Side-chain swaps in a minibinder for a CheW-like protein

The target was a CheW-like domain-containing protein from an unclassified Oleiphilus, and the sequence used may be just one domain of it. The site lay across several strands, bordered by loops and the C-terminal stretch.

Target sequence: MSGEVAHSFEALRNLAKKSAQFAVGLPAQDEAVEYFSGIGFSFAGLQLVAELGTVAELLDVPKYTIIPGVKPWVLGVSNIRGRLIPIIDLARYFGLKTEKARARERRILVVEQGDILSGLMVDSVQGMQHFERSTLKTATTVQIPQSIVSLVDGAFERDERDWLVFDAKRLVSDDQFSRVSLTQN

Starting binder, 69 residues: QKKSKSKKISFSFFRKIVREAIRQAKDPERFEPMAKFLEELLAEAENEEQREMAQYLREELKEKRKKQQ

A model of the two together, with the target as the first chain:
């Protein structure tokens, strides 16, 4: 039943803490290399990474209840351990199509910023990614849709593939993210 | 306005979503589905905070329906 393993973010955070424990086991030193660590994920054919600490929890797609009268990218609300978490279809939010996403591979990235608690549905999750911060580049050959370009803070290259740095905190803080009602214009 | 001894419920995003949907509803056809949604939310509430949230939103809907009549 490995496909029903709900959230491994706590396990991912424990792995990150374990990695830091290995670093602590060495003498404290002035590290010349700063690292970016984050959760790798995909939606709409894009490969992205959100910095560690941005994603509070990783879930399988839960049962959710449709909220009437809201934009179609608001899939509904789920009651997760006593919290009412709106579920957002990230690809639909940006006006993008999901090519061949399989429902079984979809996951929820729970993002908590200030008073905003939301679950972002993505096509897949690749787990923890680590990059040297000095290798961050501002140019990429990846075609970045106009609707998300302002939320991409750069890219890291690994194995001739770019990982787009996605700013999930700025996403959920955006006024457009909160404009969920069906407008009458 | 301070409600009796109840703590203020802090459900920023979910509450904002539903309140906005209620505020922007102009068609009578939207009121009944929202009312049904809120009754289900109330029936499935796991704690007092969820119950108070559902009740608060139900009152918002009632007030909206009155102003539209």
């Amino acid at each position: 039943m490995s496909g029903e393993v709900a959230h491994s973010f706590e396990a991912l955070r424990n792995l990150a803490k374990k990695s830091a424990q290995f670093a602590v086991g060495l003498p404290a030193q002035d590290e010349a290399v700063e690292y970016f660590s984050g959760i790798g994920f995909s939606f709409a054919g894009l490969q992205l990474v959100a910095e560690l600490g941005t994603v509070a929890e990783l879930l399988d797609v839960p049962k959710y209840t449709i909220i009437p009268g809201v934009k179609p990218w608001v899939l509904g609300v789920s009651n997760i351990r006593g919290r009412l978490i709106p579920i957002i279809d990230l690809a639909r939010y940006f006006g993008l199509k999901t090519e061949k996403a399989r429902a079984r591979e979809r996951r929820i990235l729970v993002v908590e910023q200030g008073d905003i608690l939301s679950g972002l549905m993505v096509d897949s999750v690749q787990g923890m990614q680590h990059f040297e911060r000095s290798t961050l580049k501002t140019a990429t050959t990846v075609q970045i849709p106009q609707s998300i370009v302002s939320l991409v803070d750069g890219a890291f290259e690994r194995d001739e593939r770019d990982w787009l740095v996605f700013d999930a905190k700025r996403l959920v803080s955006d006024d457009q993210f909160s404009r969920v009602s069906l407008t009458q214009n | 306005q301070k409600k009796s001894k109840s703590k203020k419920i802090s459900f920023s995003f979910f509450r904002k979503i539903v309140r906005e949907a209620i505020r922007q509803a102009k068609d009578p056809e939207r009121f009944e589905p929202m009312a049904k949604f809120l009754e289900e939310l109330l029936a499935e509430a796991e704690n007092e905070e969820q119950r108070e949230m559902a009740q608060y939103l139900r009152e918002e809907l009632k007030e909206k329906r009155k102003k539209q009549q």

The binder's first helix lay along target P86 and F177, its second passed the target's T65–P68 loop, and the start of its third met target N79 and G82. Below, residues numbered up to 50 are the binder's and higher numbers the target's. All structures and outcomes were computed, not measured, with gains and losses reflecting how a structure predictor rated each interface. The starting design served as the current lead until another outranked it.

The first design carried F13Y, at a first-helix phenylalanine that packed against target P86, I116, S118 and F177. It ranked lower. The tyrosine kept those neighbours and added a hydrogen bond to the F177 backbone, so the contacts did not explain the loss.

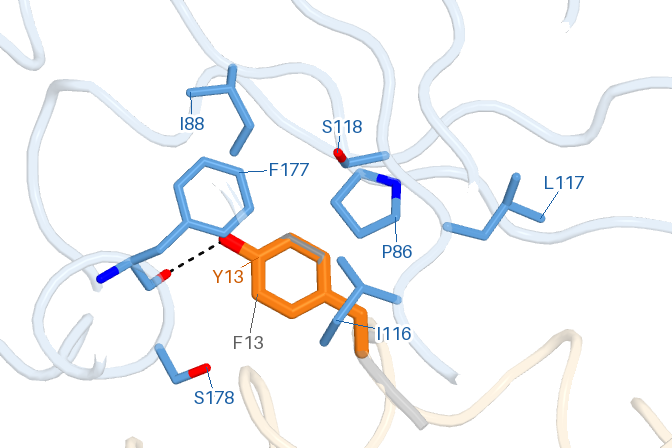
F13Y near target P86, I116 and F177, with the old side chain gray, the new one orange and target residues blue. Here and below, any dashes link polar atoms that lie close in one sampled model; the text follows the consensus of the predictions, so the two can differ.

F13M replaced the same ring with a flexible chain. The predicted loss was large, and the binder could not be placed reliably. Methionine is hydrophobic, but probably lacked the broad, rigid face that suited this patch.

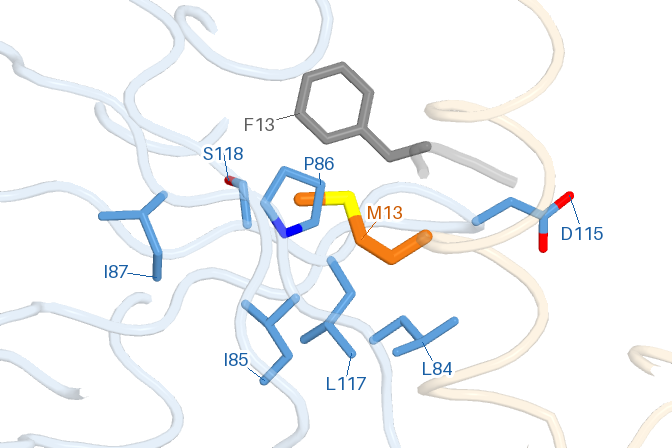
F13M laid onto the earlier pose, near target L84, P86 and L117.

Next came F14W, E20I and P33E. F14 had rested on target I67, V77, L84 and P86, E20 on S181, and P33 on P68. The design ranked far lower, with no trustworthy arrangement of the complex. Tryptophan may have been too bulky, though any of the swaps could have contributed.

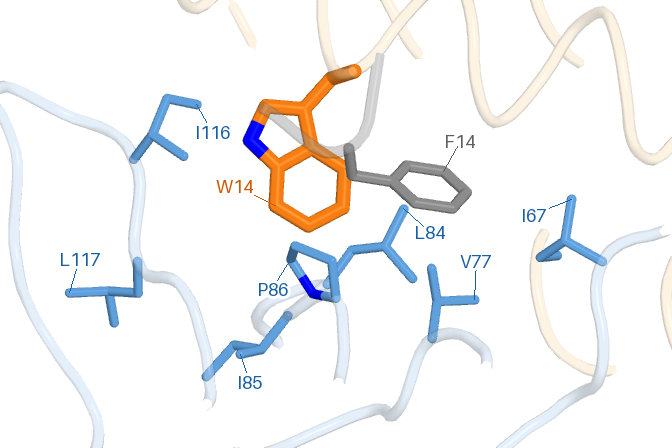
F14W among target I67, V77, L84 and P86.

S12N, F37Y and E44K went in together. S12 had touched target D115, F37 on the second helix had covered T65–P68 and V77, and E44 had only grazed N79. A large predicted loss followed. N12 stayed on D115 and K44 found no lasting partner, while Y37 held only T65 and P33 left P68. A weakened grip on that loop was a plausible cause.

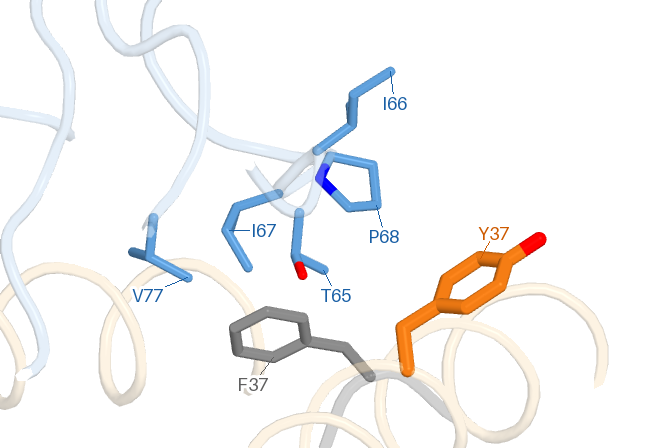
F37Y beside target T65–P68 and V77.

Q50E altered a third-helix glutamine that hydrogen-bonded to target N79 and the G82 backbone and lay against L84. On its own, it ranked far lower. Only the N79 bond survived. Glutamate has nearly the same shape but cannot donate a hydrogen bond, so it probably had nothing to offer a backbone carbonyl, and its charge would sit poorly against leucine.

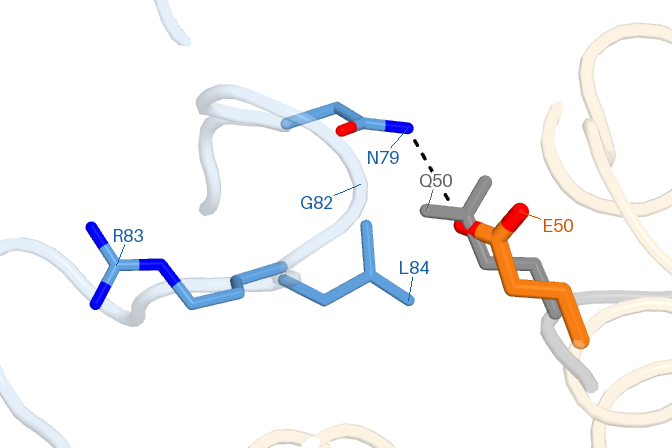
Q50E near target N79, G82 and L84.

Another design combined E20M, R30L and F37E, replacing the contact with target S181, a hydrogen bond to the L182 backbone and the ring on the T65–P68 loop, respectively. The result was a steep predicted loss. M20 still met S181, but L30 lost the bond and E37 reached only T65. A carboxylate was likely a poor partner for the loop's isoleucines and proline, though it was not tested alone.

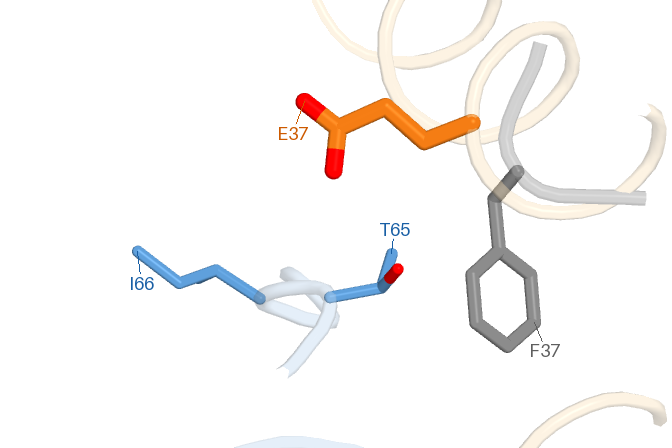
F37E near target T65 and I66, with the old binder laid onto the new pose.

F13L, Q24Y and F37I exchanged the rings on target P86 and the loop for aliphatic side chains, and changed a glutamine that touched S181. This ranked far below the current lead, and the binder shifted. Y24 reached P68 and G69, but L13 retained only P86 and I37 scarcely met the loop. The smaller side chains apparently could not span the same surfaces.

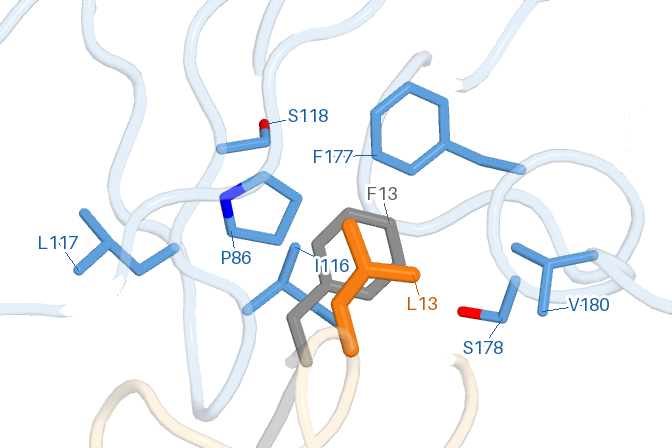
F13L near target P86, I116 and F177.

A21E, K26Y and D27Y lay around the end of the first helix. A21 had skimmed target P68–V70 and S181, K26 had leaned on Q184, and D27 had brushed it. The predicted loss was large. E21 touched G69 and hydrogen-bonded to S181, while neither tyrosine engaged the target consistently. The new bond may not have repaid the cost of confining a charge there.

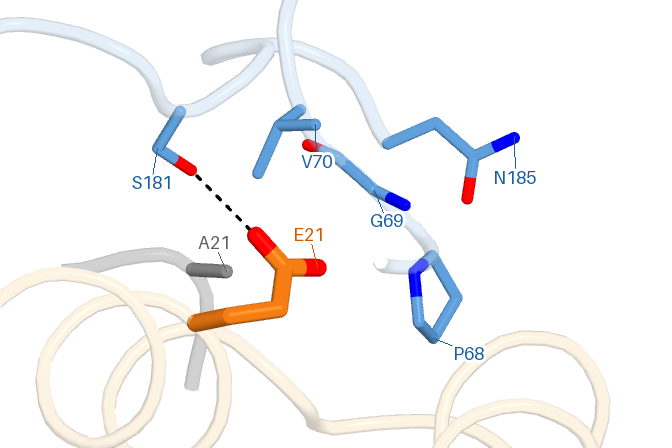
A21E near target P68–V70 and S181.

S12I, F14L and F37Y changed the serine by target D115 and both rings that touched I67. The design fell far down the ranking. I12 remained on D115, but L14 missed I67, Y37 kept only T65, and P33 and M34 came off P68. R30 and F31 met P68 instead, suggesting that the second helix had settled differently.

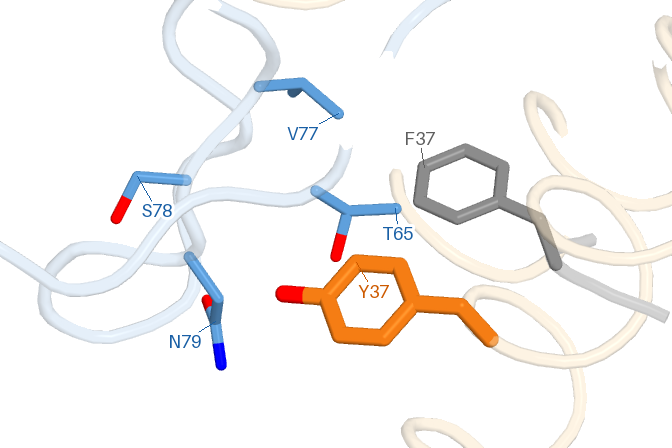
F37Y near target T65, V77 and N79, with the old binder laid onto the new pose.

F37L was a single swap of the ring covering target T65–P68 and V77. It brought a large predicted loss and left the binding arrangement uncertain. Hydrophobicity alone was evidently insufficient here, and the ring's flat shape and reach probably mattered.

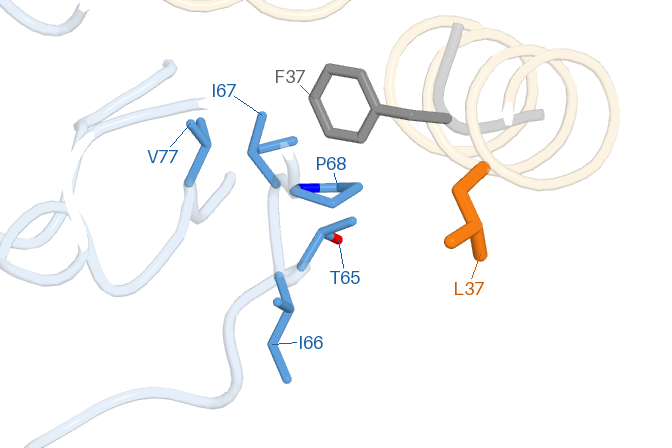
F37L beside target T65–P68 and V77.

F14L, L41A and Q50R involved three residues that all packed against target L84, with F14 also reaching I67 and Q50 bonding to N79 and G82. Together they ranked much lower. R50 preserved both bonds, as a donor could, but left L84, which A41 still touched. L14 again missed I67, as did F37, so thinner hydrophobic packing seemed a likely cause.

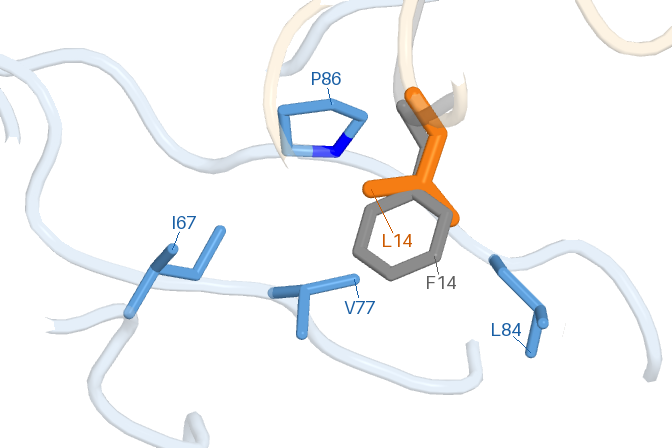
F14L among target I67, V77, L84 and P86.

The next design joined S10R, F13Y and E46D. S10 had no regular partner, F13 sat on the target's P86 patch, and E46, in the loop before the third helix, hydrogen-bonded to N79. It ranked higher and became the current lead, carrying all three swaps forward. Y13 bonded to the F177 backbone and now also reached I88, D46 kept the N79 bond, and R10 made no stable contact. Since F13Y alone had ranked lower, the gain apparently depended on one or both companion swaps, perhaps through a subtle reseating of the binder.

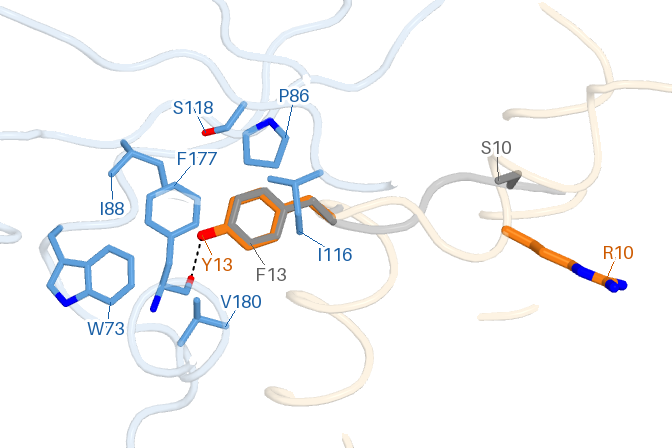
F13Y and S10R, shown with target W73, P86, I88 and F177.

K8R changed a first-helix lysine with no persistent target contact. The ranking was essentially unchanged, and the current lead stayed. Arginine found no partner either and kept the positive charge, which probably explained the indifference.

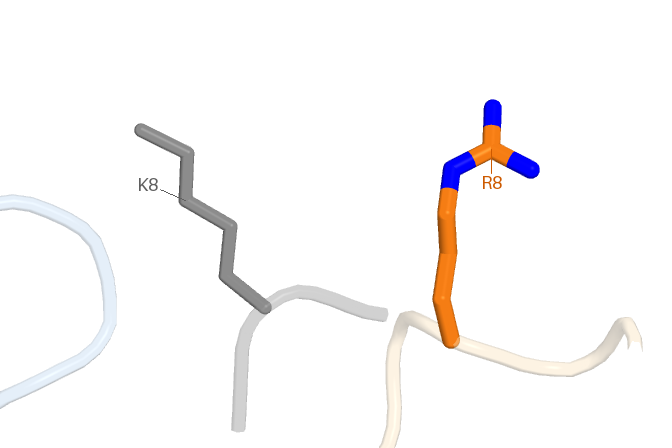
K8R with the old binder laid onto the new pose, and no target residue near enough to draw.

S12M, F14M and A21G followed. In the current lead, S12 only brushed target D115, F14 lay between I67, V77, L84 and P86, and A21 skimmed the loop. The predicted loss was severe, and the binder moved. M12 and G21 made only glancing contacts, while M14 gave up I67 and V77. Losing the ring may have unseated the helix, and glycine may also have loosened it.

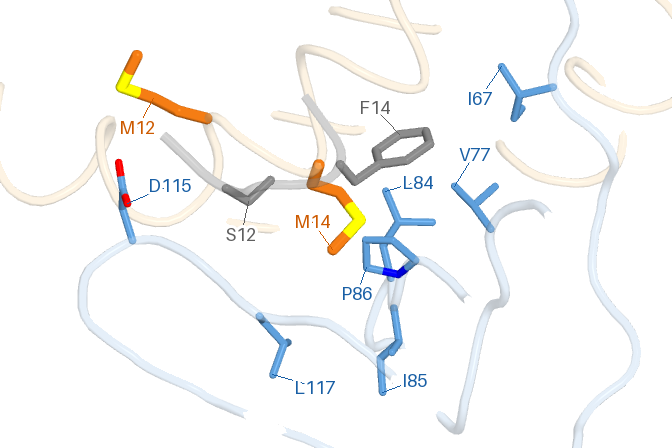
F14M and S12M near target I67, V77, L84 and D115.

A21L, F37Y and E44T replaced the alanine skimming the target loop, the ring lying on it, and a glutamate with no regular contact. The design ranked lower. L21 packed against G69, V70 and S181, and T44 remained unengaged. Y37 held I67 and P68 this time but lost T65 and V77. As in the other designs containing it, tyrosine covered less than phenylalanine had, perhaps because its hydroxyl was hard to accommodate.

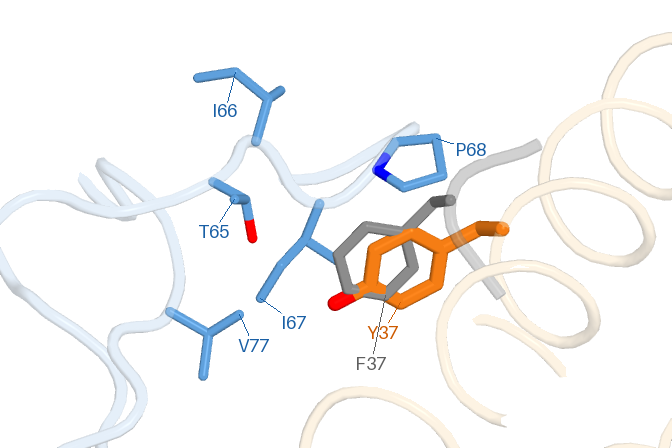
F37Y alongside target T65–P68 and V77.

E20Q neutralized a first-helix glutamate that, in the current lead, rested against target V180. This gave a predicted gain, and the design became the current lead. Q20 kept that contact and hydrogen-bonded to the backbone of S178, V180 and S181, while R10 reached R83 and F11 moved from D115 to L84. The amide can both donate and accept hydrogen bonds, which probably suited this exposed backbone better than a carboxylate did.

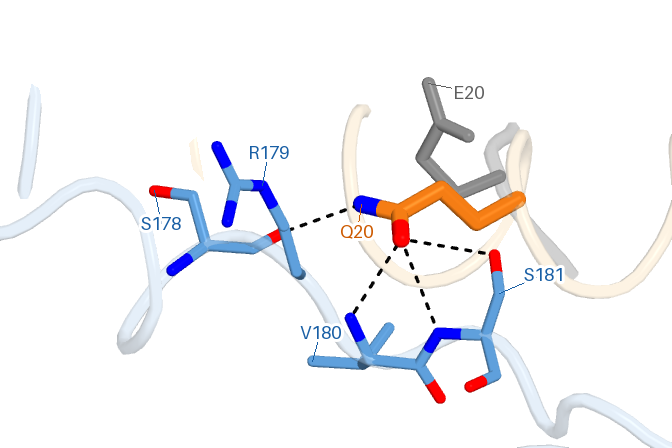
E20Q beside target S178–S181.

S12A removed a hydroxyl that now hydrogen-bonded to target D115. The design ranked about level with the current lead and was not carried forward. Alanine still touched D115, suggesting that the bond had contributed little.

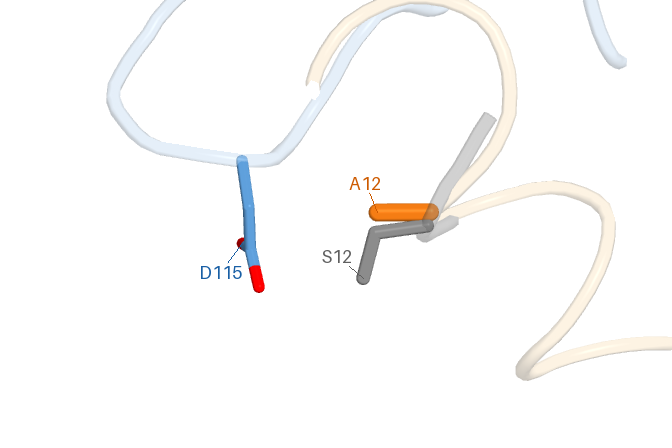
S12A next to target D115.

The best design overall carried S10R, F13Y, E20Q and E46D. It ranked above the start, and its interface was predicted with confidence.

Final binder: QKKSKSKKIRFSYFRKIVRQAIRQAKDPERFEPMAKFLEELLAEADNEEQREMAQYLREELKEKRKKQQ

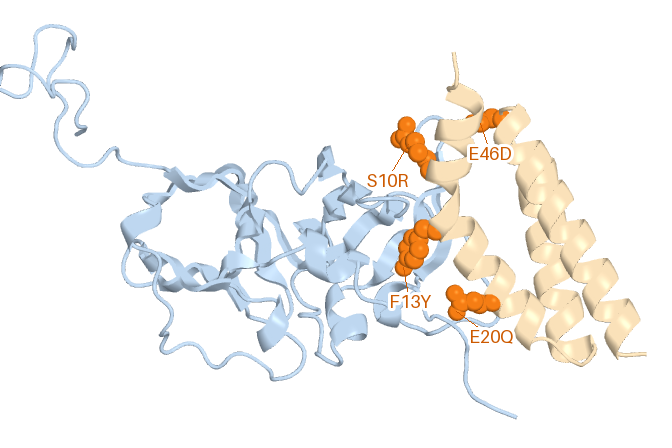
The final complex, with the target pale blue, the binder pale orange and side chains differing from the start as orange spheres.

For this target, the predictions favored aromatic rings at three binder positions. Position 13 needed a ring over target P86, I116 and F177, with tyrosine helping only in combination. Phenylalanine was favored at 37, on the T65–P68 loop, and at 14, between I67, V77, L84 and P86, although 14 was never changed alone. Binder I17, P33, M34 and L41 supplied the surrounding hydrophobic packing.

At the edges, the predictions favored neutral amides facing target backbone: glutamine at 20 for S178–S181, and at 50 for G82 and the side chain of N79. Binder D46 and N47 added hydrogen bonds beside Q50, while positions 8 and 12 tolerated conservative swaps. The changes to avoid, on these predictions, were aliphatic replacements for the rings, glutamate at 20 or 50 and, less certainly, tyrosine at 37 or tryptophan at 14.